Client: The only tyrosine in my target, the hydrogenase maturation nickel metallochaperone HypA from Gemmatimonadota, lies on a strand in the site my nanobody faces.

Target: MHEMSLALEVCRIAKRHVSREQLEQIVEVGIEVGDQSGVEPDSLEFWLESMLTTPPFKQGRPVITRVRGDVLRVSYLEVDDGRPDD

Starting nanobody: EVQLVESGGGLVKPGGSLRLSCAASGFTTDDADEAWFRQAPGKEREFVSAITSSGDTSYADSVKGRFTISRDNAKNSLYLQMNSLRAEDTAVYYCARTDKTYDGGKTRLSFYWGQGTLVTVSS

Here is the predicted structure of the unmutated complex.
Amino acid sequence: MHEMSLALEVCRIAKRHVSREQLEQIVEVGIEVGDQSGVEPDSLEFWLESMLTTPPFKQGRPVITRVRGDVLRVSYLEVDDGRPDD
Amino acid sequence: EVQLVESGGGLVKPGGSLRLSCAASGFTTDDADEAWFRQAPGKEREFVSAITSSGDTSYADSVKGRFTISRDNAKNSLYLQMNSLRAEDTAVYYCARTDKTYDGGKTRLSFYWGQGTLVTVSS
């Protein structure tokens, strides 16, 4: 499944950019999806909603922005680091 | 909003040198990490080098000793000096920037990419 593999790659990108402790603090992952990318945004969103709430993540939500062109990239991560949940 | 534009790519013979530049505009924070990635035809994008906001540098093993990352904050520019180039260095090189912004107990890490510049190492 193309979109599932892409969701796994988004998760790998998140793991590279925050500490292990911060993975549970991720509240949003922004993704840009272009109309020439060959990616179905609703399918990608479905997989990401599942993966970003499953360990090592906890409370993440995908935010997909539809753009023009052959674009597929993670545009931002948002981390709630004001208070640890535990 | 940050926009990144790479330059300095081209055709070079093995053993030669090139210097890539990445000009940043429109950015909102000094708390940023910057990096170079590359993507060869038919391959996944791979990490080349990074420089953190504090100035710490890192390099992929394949480029250590041959490539040097540097930054000129006054010019909002990132550089990659590439020496002793080899055929396997042929790729599109991308600069990347991670800005950190802080709002109300939340941190946003925003990722920006340039469009890429082609480096071809060939006889």
């Amino acid at each position: 499944m193309h979109e599932m593999s892409l969701a796994l790659e988004v998760c790998r990108i998140a793991k590279r950019h925050v500490s292990r402790e911060q993975l549970e603090q991720i509240v949003e992952v922004g993704i840009e999806v272009g109309d020439q990318s060959g990616v179905e945004p609703d399918s990608l969103e479905f997989w990401l909603e599942s993966m970003l709430t499953t360990p090592p993540f906890k409370q993440g939500r995908p935010v997909i922005t539809r753009v023009r062109g052959d674009v597929l990239r993670v545009s931002y991560l948002e981390v709630d680091d004001g208070r640890p949940d535990d | 909003e940050v926009q990144l534009v790479e330059s300095g790519g081209g055709l070079v013979k093995p053993g030669g040198s090139l210097r890539l530049s990445c000009a940043a505009s429109g950015f909102t924070t000094d708390d940023a990490d910057e990096a170079w990635f590359r993507q060869a035809p038919g391959k996944e994008r791979e990490f080349v080098s990074a420089i953190t906001s504090s100035g710490d540098t890192s390099y992929a093993d394949s480029v250590k000793g041959r490539f040097t990352i540097s930054r000129d904050n006054a010019k909002n520019s990132l550089y990659l000096q590439m020496n002793s180039l080899r055929a396997e260095d042929t790729a599109v090189y991308y600069c990347a920037r991670t800005d950190k912004t802080y709002d109300g107990g939340k941190t946003r890490l925003s990722f920006y990419w340039g469009q890429g510049t082609l480096v071809t190492v060939s006889s």

How do they meet?

Consultant: The binder's CDR3 loop pairs backbone to backbone with the strand carrying that tyrosine, target Y76. Every structure and binding outcome here is a computed prediction, and none comes from an assay. Numbering is sequential along each chain, without an antibody scheme. Each trial is compared with the parent sequence, the best design up to that point.

Client: Binder R108 rests on target Y76 and forms a salt bridge with E78, while binder S110 grazes target S75 and Y76. Does R108K with S110T help or hurt?

Consultant: It is predicted to hurt, and no reliable pose emerges. Lysine keeps the charge but may miss arginine's broad, flat tip, although either mutation could be responsible.

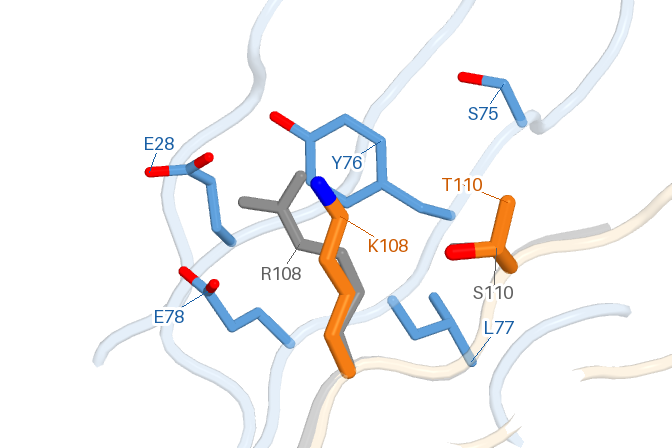
R108K and S110T beside target E28, S75, Y76 and E78, with old side chains gray, new ones orange and target residues blue. These views use one predicted model apiece and draw its polar contacts as dashes; the text follows the consensus of the predictions, so the two can differ.

Client: Binder T107 pairs with the backbone of target V79 and hydrogen-bonds to D81. True or false: with T107N, the nanobody no longer binds as well as the parent sequence.

Consultant: True, predicted binding is weaker, and the pose is uncertain. Threonine's branched side chain favors an extended strand, which asparagine may support less well.

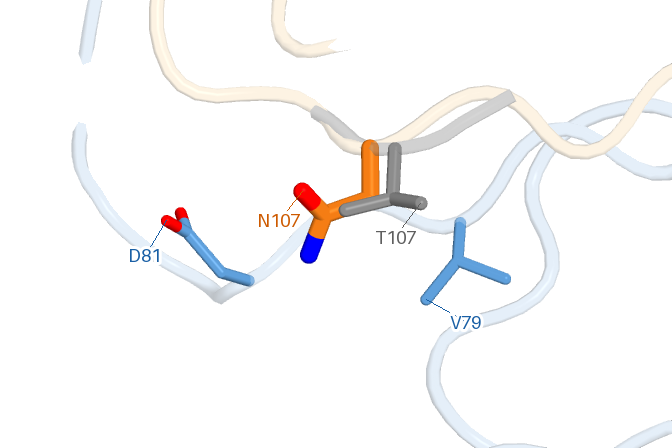
T107N beside target V79 and D81.

Client: Binder D56, in CDR2, has no lasting target contact. How would D56S change the interaction?

Consultant: It is expected to strengthen it. Serine makes no lasting contact either, so the contacts don't explain the gain. D56S enters the parent sequence.

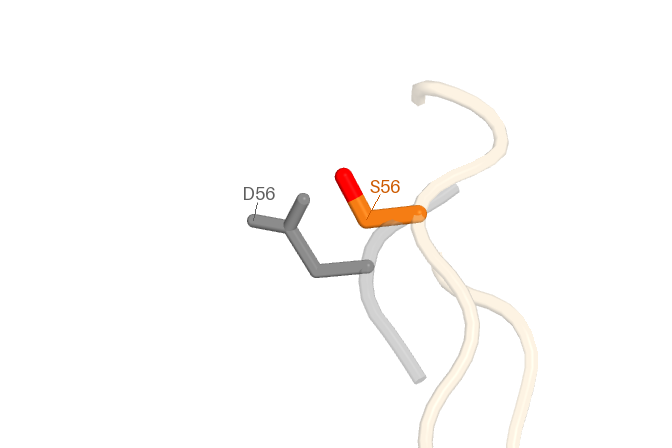
D56S, with no target residue near enough to draw.

Client: Binder L109 pairs with the backbone of target L77. Binder F111 pairs with target S75 and nestles against H17 and V74 through L77. Would I regret ordering L109S with F111V?

Consultant: Probably; predicted binding gets far worse, with no dependable pose. Both side chains shrink, plausibly removing nonpolar surface that fits against the target.

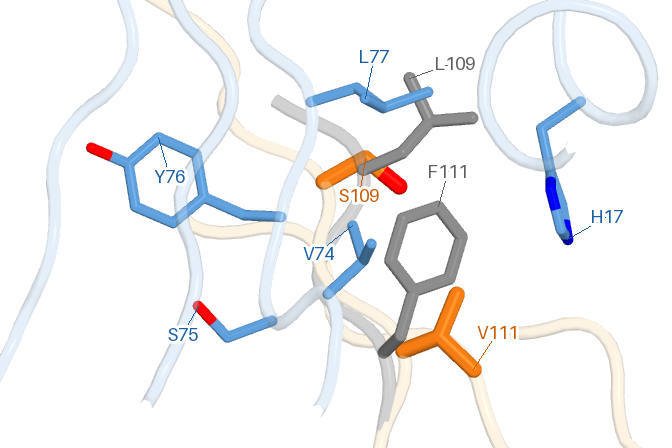
L109S and F111V overlaid on the parent pose, near target H17 and V74 through L77.

Client: In the current parent sequence, R108 reaches target E28 as well as E78 and Y76, and binder F111 lies between the target's helix and strand. What happens with R108I and F111E?

Consultant: Modelled binding deteriorates sharply, and the binder cannot be placed reliably. Losing salt bridges and putting a charge where an aromatic ring sat could both contribute.

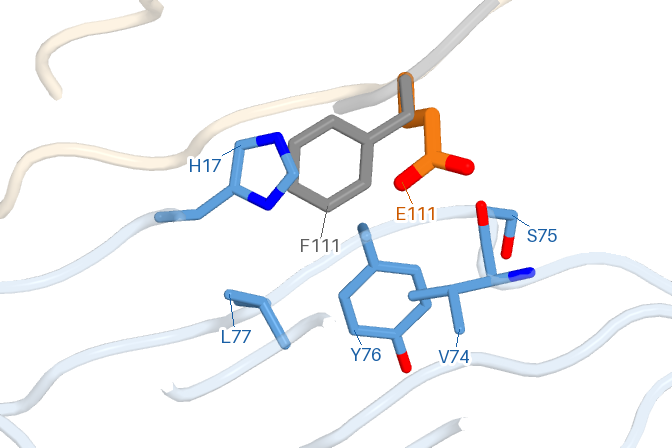
F111E overlaid on the parent pose, near target H17 and V74 through L77.

Client: Binder G105 bonds to the backbone of target D81, and binder S110 brushes target S75 and Y76. Does G105L with S110I help or hurt?

Consultant: It hurts badly in the prediction, leaving no trustworthy pose. The loop may need glycine's backbone freedom, but isoleucine's effect can't be separated out.

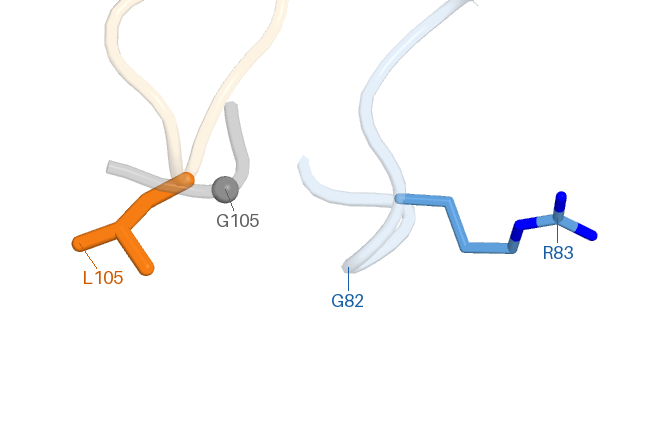
G105L beside target G82 and R83.

Client: Binder T57, in CDR2, has no stable target contact, and binder D103, in CDR3, sits near target D85. True or false: with T57L and D103R, binding falls below that of the parent sequence.

Consultant: False; predicted binding is far better, and both mutations carry forward. Binder L57 still has no stable contact, and R103 just brushes target D85. Binder Y102 gains packing against target D86, and binder K106 against target V79. Relieving repulsion between two aspartates is a plausible reason, though neither mutation appears alone.

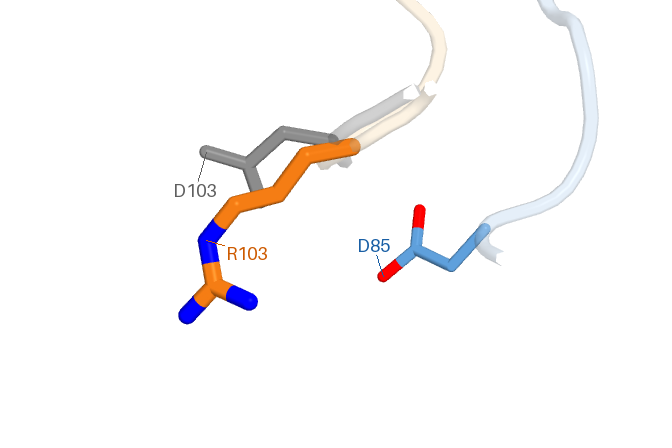
D103R beside target D85.

Client: Binder R108 bridges target E28 and E78, while binder F111 leans on target H17 and the strand. How would R108K with F111D change the interaction?

Consultant: It would weaken it greatly, by prediction, and the new contacts are uncertain. Aspartate is costly to shield from water, and lysine may span the two glutamates less well.

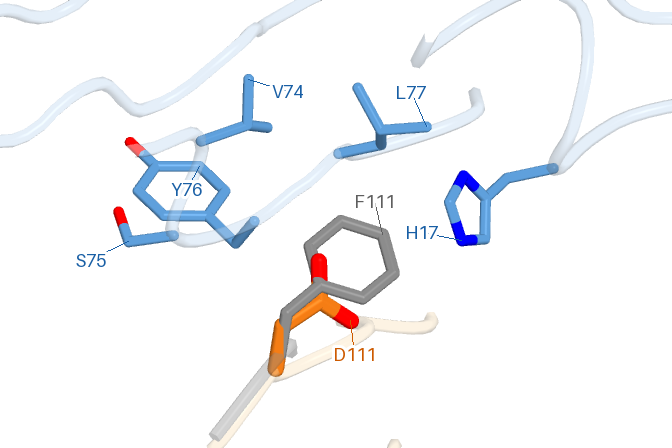
F111D overlaid on the parent pose, near target H17 and V74 through L77.

Client: Binder K106 lies across target V27, E78, V79 and D80, beside the salt bridges of binder R108. Is K106L with R108N an order I'd regret?

Consultant: Probably; computed binding gets much worse. The pose shifts, and neither new residue keeps a steady hold. This acidic patch likely prefers long, positive side chains.

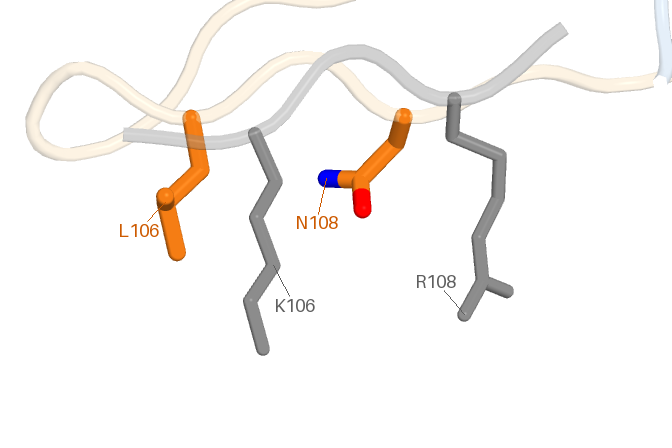
K106L and R108N, with the old binder overlaid on the new pose and no target residue near enough to draw.

Client: Binder S110 only skims the target strand, whereas F111 sits against both that strand and target H17. What happens when the binder carries S110M and F111N?

Consultant: Binding is predicted to deteriorate severely, with no settled pose. Small, polar asparagine probably can't replace the ring's packing, though methionine may also cost something.

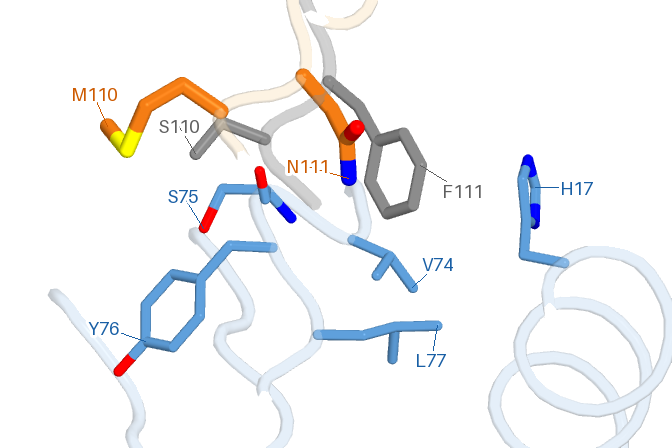
S110M and F111N overlaid on the parent pose, near target H17 and V74 through L77.

Client: Binder G105 now bonds to the backbones of target D81 and G82, and binder K106 covers target V27 and E78 through D80. Does G105Q with K106M help or hurt?

Consultant: It is expected to hurt a great deal. Q105 keeps the bond to target D81 but merely rests against G82, and M106 loses target V79. Binder L109 gains packing on target L77, yet binder Y102, G104 and R108 lose contacts with target D86, D85 and E78, respectively. A less flexible loop and a missing charge may both matter.

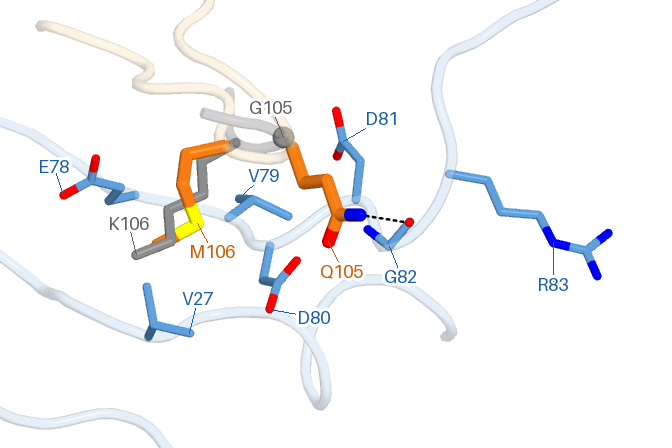
G105Q and K106M beside target V27 and E78 through R83.

Client: Binder Y102 lies against target R83 and D86. True or false: with Y102M, the nanobody no longer binds as well.

Consultant: True, it binds less well in the model. Methionine finds no stable contact. Binder G104 and G105 lose hydrogen bonds to target D85 and G82, and binder K106 leaves target V79. The ring may steady the target's terminal loop for its neighbors.

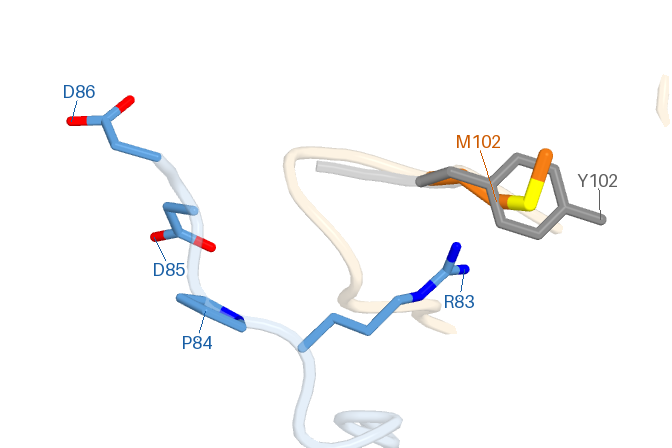
Y102M beside target R83 through D86.

Client: Binder E34, in CDR1, has no consistent target contact, while T107 bonds to target V79 and D81. How would E34L with T107R change the interaction?

Consultant: It is predicted to weaken it markedly, with no convincing pose. Arginine may be too bulky for threonine's place, and E34L could disturb the nanobody itself.

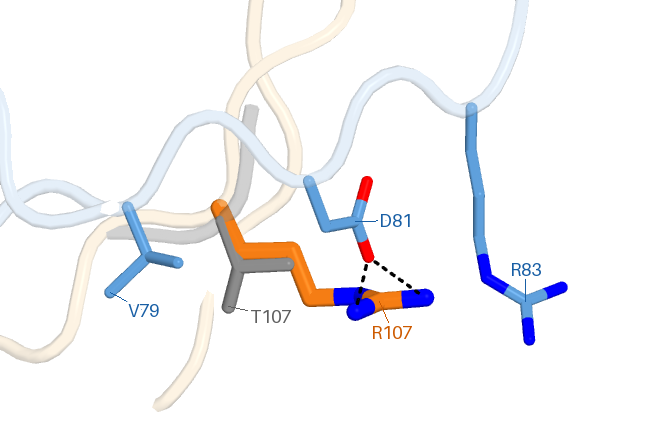
T107R beside target V79, D81 and R83.

Client: Binder Y102 meets the target's terminal loop, and binder F111 its helix and strand. Would I regret ordering Y102S with F111D?

Consultant: Probably; modelled binding is far worse, and the placement is unresolved. Removing both rings likely loosens both ends of the interface.

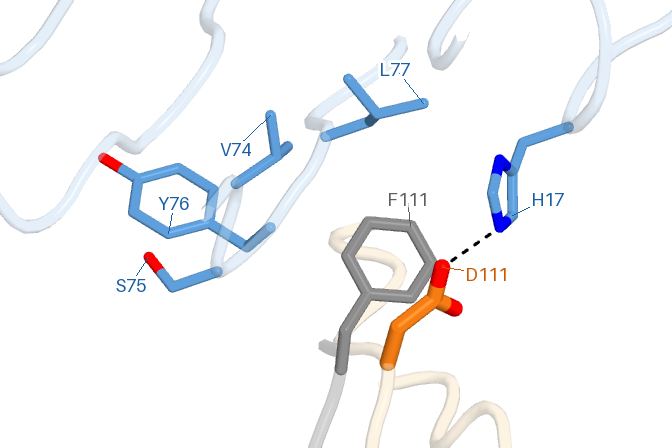
F111D beside target H17 and V74 through L77.

Client: Binder G105 bonds to target D81 and G82, and binder T107 to target V79 and D81. What happens with G105N and T107D?

Consultant: Predicted binding deteriorates steeply, without a dependable pose. The new aspartate may repel target D81, while asparagine may constrain the loop.

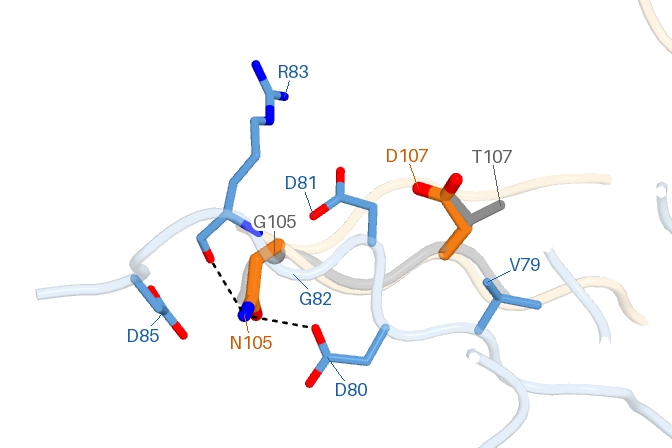
G105N and T107D beside target V79 through R83 and D85.

Client: Binder K106 spans target V27 and E78 through D80, while binder L109 holds target L77 through its backbone. Does K106R with L109Y help or hurt?

Consultant: It helps, according to the prediction, and both join the parent sequence. R106 keeps lysine's partners. Y109 retains the backbone bond and adds packing against target H17 and V79, while binder Y102 gains target D85. A larger ring filling space, with the positive charge preserved nearby, could explain it, but the credit belongs to the pair.

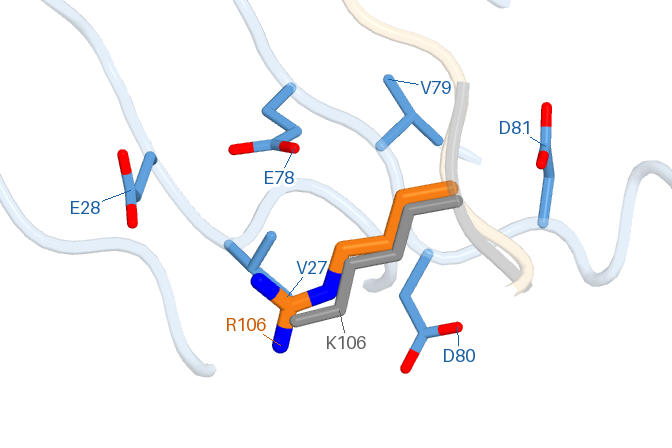
K106R beside target V27, E28 and E78 through D81.

Client: Binder T98, early in CDR3, grazes target H17, and binder T107 still bonds to target V79 and D81. True or false: T98V with T107G binds less well than the parent sequence.

Consultant: True, predicted binding is much weaker. V98 settles against target H17, and binder Y109 gains a hydrogen bond to target Q22. G107 keeps the backbone bond to target V79 but loses D81. Binder Y102 also loses target D85 and D86, and binder R106 loses target V27. Threonine may organize this stretch, though V98 could share the blame.

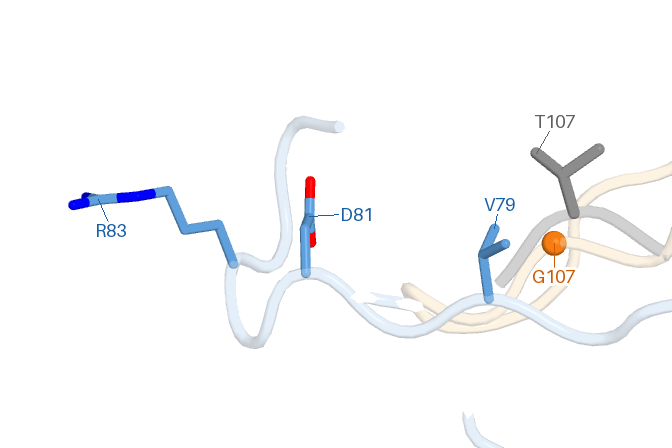
T107G beside target V79, D81 and R83.

Client: Which design ranks highest overall?

Consultant: The one carrying D56S, T57L, D103R, K106R and L109Y. Its predicted binding is far better than the starting design's, and its interface is modelled with confidence.

Final nanobody: EVQLVESGGGLVKPGGSLRLSCAASGFTTDDADEAWFRQAPGKEREFVSAITSSGSLSYADSVKGRFTISRDNAKNSLYLQMNSLRAEDTAVYYCARTDKTYRGGRTRYSFYWGQGTLVTVSS

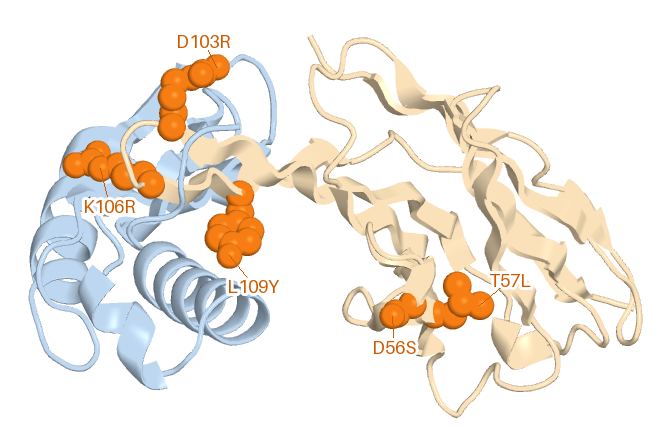
The final complex, with the target pale blue, the binder pale orange and side chains that differ from the start as orange spheres.

Client: What does this target want from a binder?

Consultant: The predictions favor a CDR3 whose backbone at 111, 109, 107 and 105 pairs with target S75, L77, V79 and D81. They favor aromatic binder residues at both ends: F111 against target I13, H17 and the strand, Y109 against target H17 and V79, and Y102 on the target's terminal loop. Between them, the binder does best with glycine at 105, threonine at 107, a long positive side chain at 106, and arginine at 108 facing target E28 and E78.

Avoid small or polar replacements for binder F111, neutral residues at 106 and 108, and acidic ones near target D81 or D85. Much of this is inferred from paired mutations; among the interface positions, only binder 102 and 107 are changed alone.